# Mutating a minibinder against a BRCT domain-containing protein

The target is a BRCT domain-containing protein from Macrococcus.

Target sequence: MSLKSKRAQMARYQTDLNRITPETSKVNKDHLFYNKRIAITGTLHMKRKDIVQYIVNNGGIYTEEIDTIDIFIMGKSKQGVAKKEGIVRNKIALGNEIMLINDDKLKDLIAFYDI

Starting binder sequence: QSLKEAALEQAGKNAADLIREFAETRADPDVLEDIERRLGRQRRLADKVEREASPDDPEAQRRIRENRRLIRETERRAREVARAAQ

In silico complex, binder last:
Amino acid sequence: MSLKSKRAQMARYQTDLNRITPETSKVNKDHLFYNKRIAITGTLHMKRKDIVQYIVNNGGIYTEEIDTIDIFIMGKSKQGVAKKEGIVRNKIALGNEIMLINDDKLKDLIAFYDI
Amino acid sequence: QSLKEAALEQAGKNAADLIREFAETRADPDVLEDIERRLGRQRRLADKVEREASPDDPEAQRRIRENRRLIRETERRAREVARAAQ
């Protein structure tokens, strides 16, 4: 697979993530994610597609724009995810209300709502 | 502050909106059913937080009591709106 083909595949994959819609018309309006703009970075215990599906099923808004987020989900990365984390932490230091969620917290939150 | 406490706080902030919606829909039974379902879920989540909370953590115990009081108050107000509409 050529480098151009990998880039095209990744662009299509990201476009597909942005098209994910709720699987139910009765979203939990009391969920922490409801009406929140949420970005994801790094590797988590779940597939990115399944995290986005969970977000939209609970009325959240998946976005790639870290400048406008309410929640930042941070997975593990050994490849320097720290750059995006640093940008978001600087925004928090400047007074933006952004919630940081690592993979352990995401796992706990999903289990919490499983009732 | 933990995510679970933030989750309960968010649900608690919704309680006034629930009652306002019910009153604005002239005590619509479908809206009442939605309120009861949402409050039931909130109660179950509060039960999970209480089971996990340390009895020696007075801040957690205070938040648990506050959340339960809010749920009961919302239930009472929903009944009052329903009676006033009859």

All structures and rankings here come from computed predictions, and none from measurement.

## The binder's first and third helices

Problem 1. How does the design fare with tyrosine in place of Ala6, on the binder's helix 1?

Solution. It ranks better and becomes the best design so far. Alanine only grazes the target's Leu32 and Met99, whereas tyrosine rests against both, so the ring probably covers a hydrophobic patch that a methyl group leaves open. Elsewhere, binder Lys48 gains a hydrogen bond to the backbone of target Asp114.

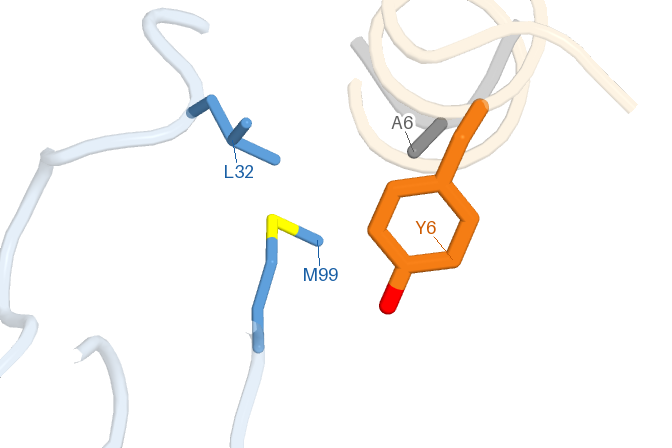
Tyrosine (orange) in place of Ala6 (gray), with the target's Leu32 and Met99 (blue). The close-ups each come from a single predicted structure, whose polar contacts are dashed; a bond that most other predictions lack is treated as absent in the text.

Problem 2. What follows from phenylalanine in place of Arg63, on binder helix 3?

Solution. The ranking improves, and Phe63 is carried forward with Tyr6. Neither side chain touches the target consistently at this step, so the contacts do not explain the gain.

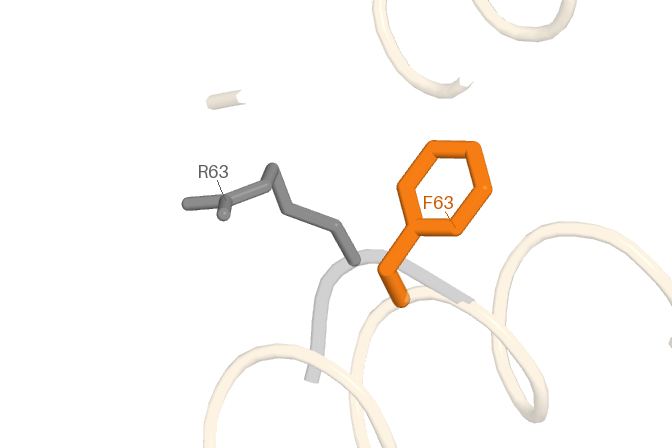
Phenylalanine in place of Arg63, with no target residue near enough to draw.

## Around the target's Phe112

Problem 3. Glutamate in place of Lys4 reverses a charge on binder helix 1. Does it matter?

Solution. The variant ranks about the same and is not kept. Both side chains lie against the target's Phe112, although the binder shifts its position. Their shared aliphatic stem may matter more here than the sign of the charge.

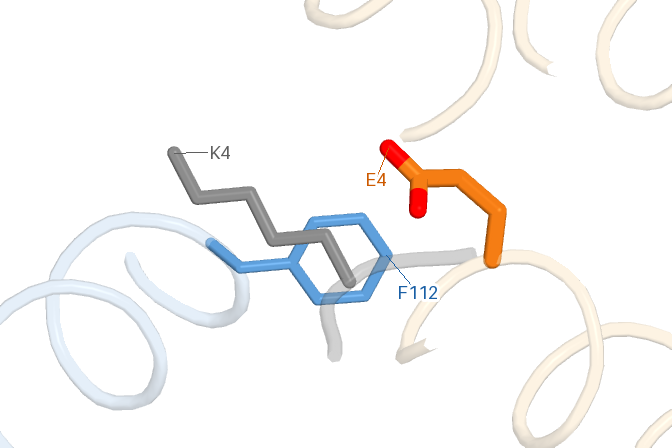
Glutamate in place of Lys4 beside target Phe112, with the old binder laid onto the new pose.

Problem 4. What does tyrosine in place of Leu45 do on binder helix 2?

Solution. It ranks far worse than the best design so far. Leucine nestles against the target's Phe112, Tyr113 and Ile115. Tyrosine gains a hydrogen bond to target Asn28 but gives up Phe112, and the new bond apparently cannot make up for a poorer hydrophobic fit.

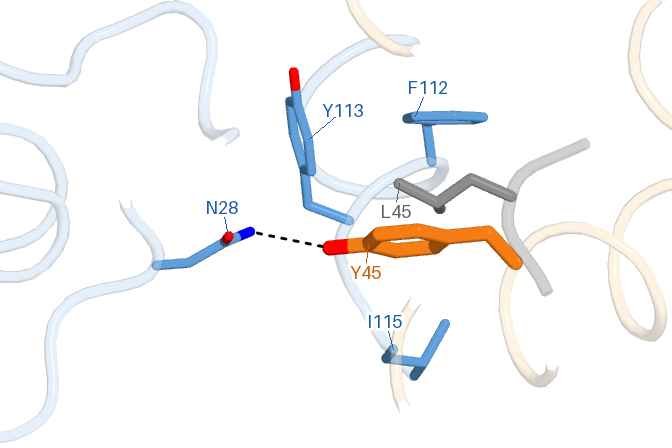
Tyrosine in place of Leu45, with target Asn28, Phe112, Tyr113 and Ile115.

Problem 5. How does leucine in place of the binder's Lys4 compare?

Solution. This mutation ranks far worse. Leucine still meets the target's Phe112, but binder Lys48 loses its hydrogen bond to that residue's backbone, and binder Leu3 leaves target Met99. Since glutamate is tolerated, position 4 may prefer a charged tip to a wholly nonpolar side chain.

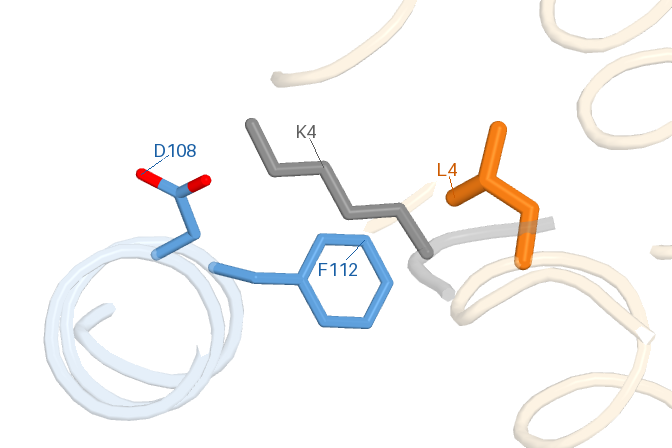
Leucine in place of Lys4, with target Asp108 and Phe112.

Problem 6. What happens with tyrosine in place of Ala7, on binder helix 1?

Solution. The design ranks far worse. Alanine only brushes the target's Leu32, Phe112 and Tyr113, while tyrosine presses on target Asp30, Phe112 and Tyr113. However, binder Leu3 loses target Leu32 and Met99, and binder Lys4 loses Phe112. The bulky ring may win its contacts by displacing its neighbours.

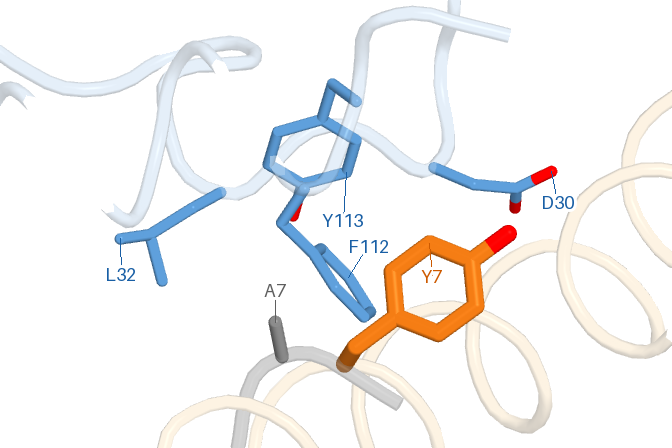
Tyrosine in place of Ala7, with target Asp30, Leu32, Phe112 and Tyr113.

Problem 7. Where does tyrosine in place of the binder's Lys4 rank?

Solution. It ranks worse. Like lysine, the ring contacts the target's Phe112, but binder Leu3 parts from target Leu32 and Met99, and binder Arg44 from target Ile115. Contacts gained by binder Ala7 and Gln10 seem not to compensate, which again suggests that a flexible, charged residue suits position 4.

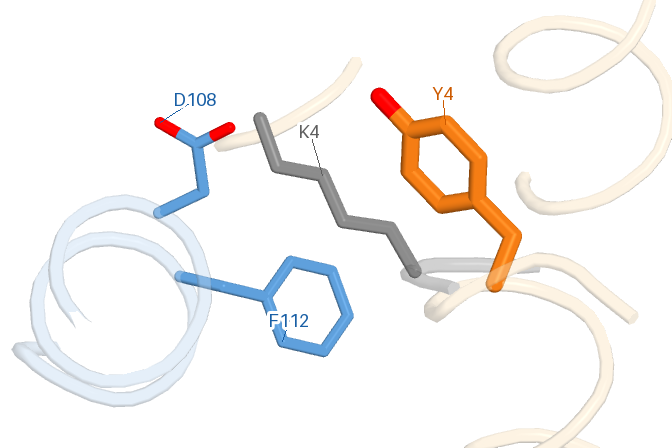
Tyrosine in place of Lys4, with target Asp108 and Phe112.

## The target's Asp30 loop and C-terminal end

Problem 8. The binder takes tyrosine in place of Lys4 and, on helix 2, glutamate in place of Asp34 and serine in place of Arg38. What results?

Solution. The combination ranks far worse and cannot be placed reliably on the target. Beforehand, Lys4 touches target Phe112, Arg38 forms a salt bridge with target Asp30, and Asp34 has no lasting contact. Tyr4 is unfavorable alone, but the effects of the other two mutations cannot be separated.

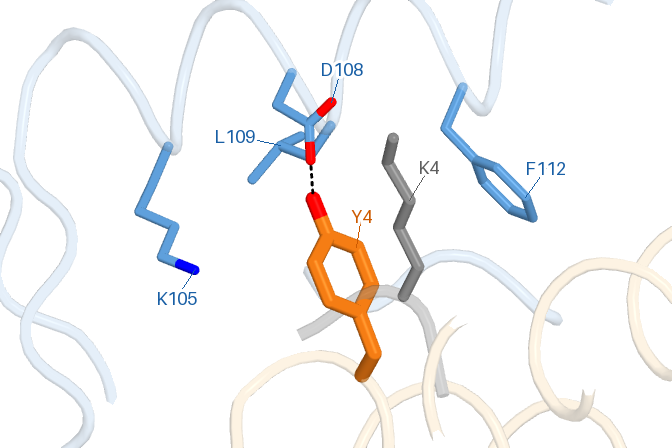
Tyrosine in place of Lys4, with target Lys105, Asp108, Leu109 and Phe112.

Problem 9. What is the effect of tyrosine in place of Asn14, on binder helix 1?

Solution. The ranking is far worse. Asparagine hydrogen-bonds to the target's Asp30, whereas tyrosine leans on target Lys29. Binder Arg41 also loses its hydrogen bond to target Asn28. A compact amide probably fits this polar loop better than a long aromatic group.

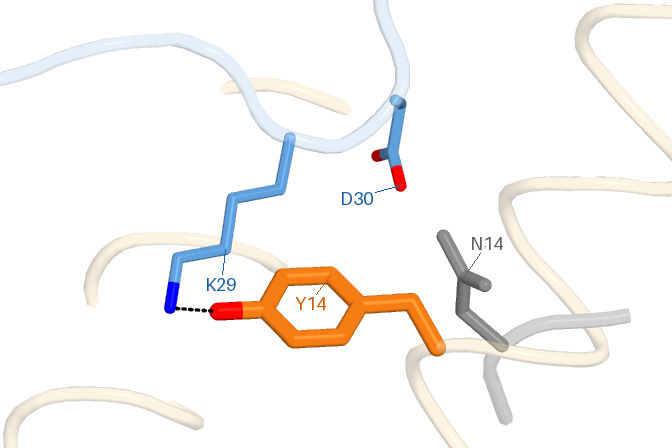
Tyrosine in place of Asn14, with target Lys29 and Asp30.

Problem 10. How does the design respond to valine in place of Lys48, on binder helix 2?

Solution. It ranks far worse, with no dependable binding arrangement predicted. Lysine lies along the target's Phe112 and Ile115 and hydrogen-bonds to the backbone of target Ala111, Phe112 and Asp114. An amino group suits the carbonyls exposed where a helix ends, and valine probably suffers from having neither that donor nor the reach.

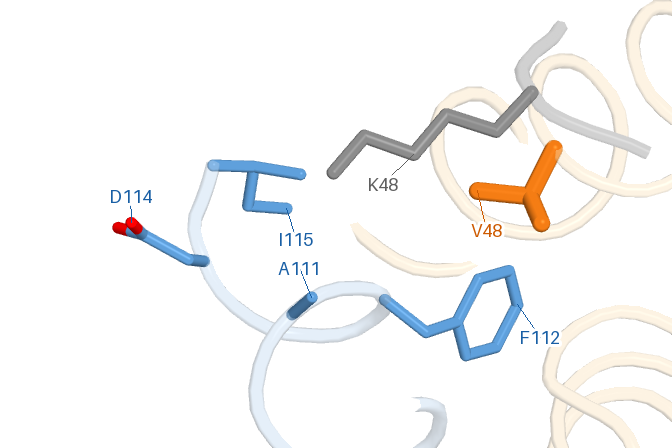
Valine in place of Lys48, laid onto the earlier pose, with target Ala111, Phe112, Asp114 and Ile115.

Problem 11. What if the binder has phenylalanine in place of Tyr6 and, on helix 2, lysine in place of Arg44 and leucine in place of Val49?

Solution. Together these conservative mutations rank far worse. Phe6 keeps the target's Leu32 but loses Met99, Lys44 preserves the contact with target Ile115, and Leu49 lacks valine's contact with target Phe112. Either loss could contribute, and this step isolates neither.

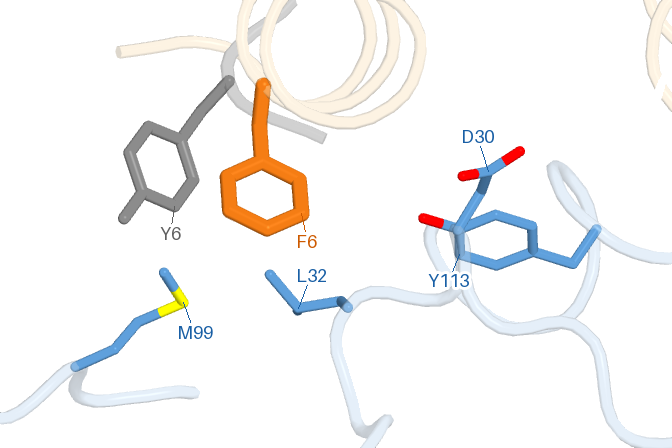
Phenylalanine in place of Tyr6, with target Asp30, Leu32, Met99 and Tyr113.

Problem 12. What about leucine in place of the binder's Lys48?

Solution. Leucine also ranks far worse and leaves the binder's placement uncertain. It is longer than valine but equally unable to replace lysine's hydrogen bonds to the target backbone, which strengthens the inference that nonpolar contact alone is insufficient here.

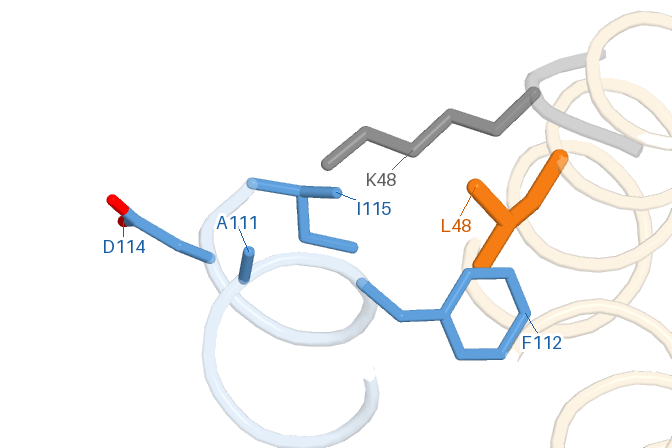
Leucine in place of Lys48, laid onto the earlier pose, with target Ala111, Phe112, Asp114 and Ile115.

Problem 13. How does the binder fare with tyrosine in place of Lys4, phenylalanine in place of Leu8 on the same helix, and glutamine in place of Leu45?

Solution. This set ranks far worse. Tyr4 retains contact with the target's Phe112, but Phe8 loses the contact that leucine makes with it. Gln45 touches Phe112 and hydrogen-bonds to its backbone, yet lets go of target Tyr113 and Ile115. Thinner hydrophobic coverage is a plausible cause, though no single mutation can be blamed.

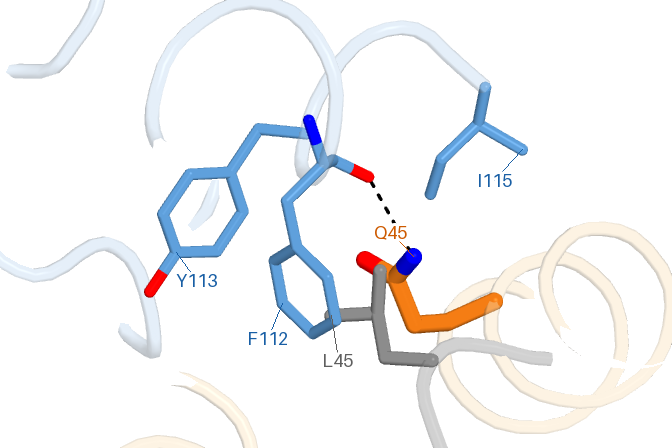
Glutamine in place of Leu45, with target Phe112, Tyr113 and Ile115.

## Across the binder's first two helices

Problem 14. What comes of serine in place of Tyr6 with, on binder helix 2, glutamate in place of Arg38 and leucine in place of Arg41?

Solution. The variant ranks far worse, and no trustworthy pose emerges. It removes the ring that covers target Leu32 and Met99, the salt bridge to target Asp30, and the arginine that hydrogen-bonds to target Asn28. Glutamate might also repel Asp30, but these effects are entangled.

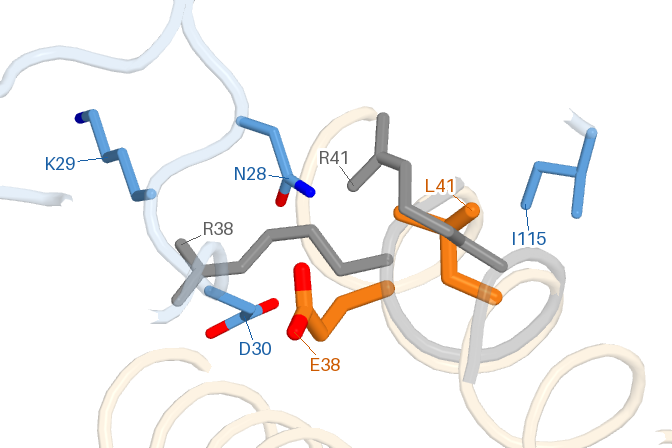
Leucine in place of Arg41 and glutamate in place of Arg38, laid onto the earlier pose, with target Asn28, Lys29, Asp30 and Ile115.

Problem 15. The binder takes lysine in place of Glu9 on helix 1, serine in place of Arg38, and leucine in place of Asn67 on helix 3. How does it rank?

Solution. It ranks better, and all three mutations join the best design so far. Unlike Glu9, which has no stable partner on the target, Lys9 forms a salt bridge with target Glu97. Ser38 hydrogen-bonds to target Asp30, replacing arginine's salt bridge, while position 67 makes no regular target contact before or after. The new charge pair may help, but the gain belongs to the set.

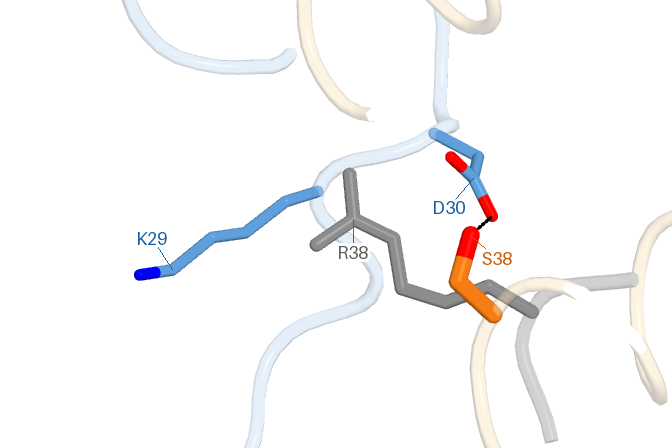
Serine in place of Arg38, with target Lys29 and Asp30.

Problem 16. What does isoleucine in place of Gln10 do on binder helix 1?

Solution. The result ranks far worse. Glutamine hydrogen-bonds to the target's Lys36 and the backbone of its Lys29, while lying against target Asp30, His31 and Leu32. Isoleucine holds no consistent contact, and the binder adopts a different pose, suggesting that the amide helps position helix 1.

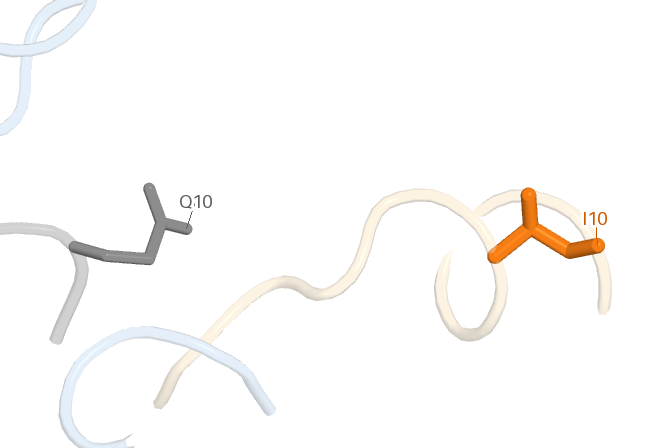
Isoleucine in place of Gln10, with the old binder laid onto the new pose and no target residue near enough to draw.

Problem 17. How does histidine in place of the binder's Tyr6 compare?

Solution. Histidine ranks far worse, and the complex is no longer predicted with confidence. Its smaller, more polar ring is probably a poor substitute for tyrosine against the target's Leu32 and Met99.

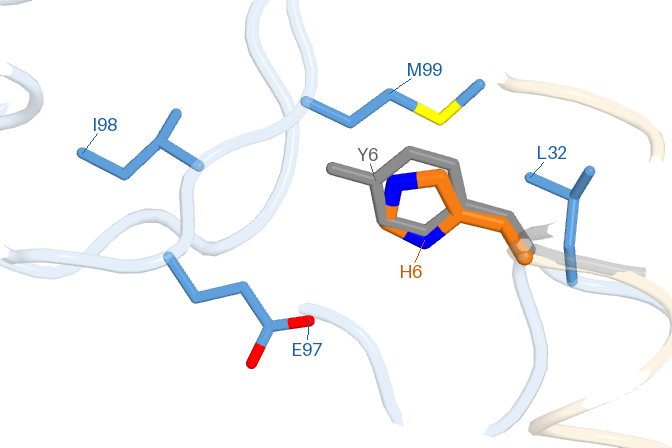
Histidine in place of Tyr6, laid onto the earlier pose, with target Leu32, Glu97, Ile98 and Met99.

## The whole interface

The best design overall comes from step 15 and carries Tyr6, Lys9, Ser38, Phe63 and Leu67. It ranks far better than the start, and its interface is predicted with confidence.

Final binder sequence: QSLKEYALKQAGKNAADLIREFAETRADPDVLEDIERSLGRQRRLADKVEREASPDDPEAQRFIRELRRLIRETERRAREVARAAQ

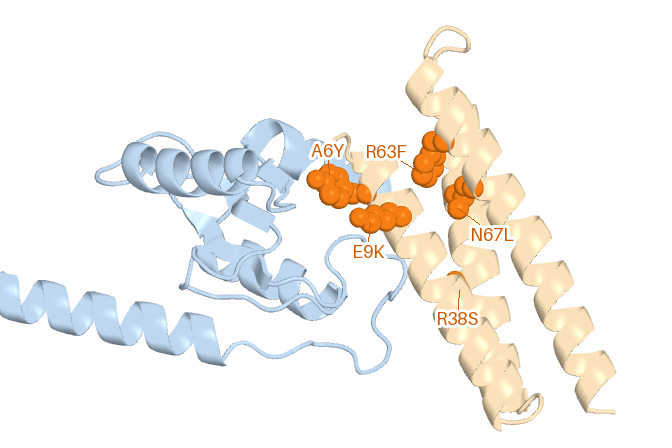
The final complex, with the target pale blue, the binder pale orange and the side chains that differ from the start as orange spheres.

The predictions favor a binder that covers the target's hydrophobic patches with side chains of fitting size. Tyrosine at binder position 6 suits target Leu32 and Met99. Around target Phe112, they favor a small Ala7, an aliphatic Leu45 and a charged residue at position 4. Binder Val49 and Phe63 also touch that ring in the final model.

At the polar edges, the predictions favor hydrogen-bonding side chains: binder Gln10 and Asn14 for the target's Asp30 loop, and binder Lys48 for the backbone at target Ala111. Binder Lys9 pairs with target Glu97, and binder Ser38 and Arg41 engage Asp30, though none of these three is tested alone.

The predictions disfavor tyrosine at binder positions 7, 14 and 45, nonpolar replacements at 10 and 48, leucine or tyrosine at 4, and histidine at 6. A newly gained contact is best weighed against whatever the rest of the interface gives up.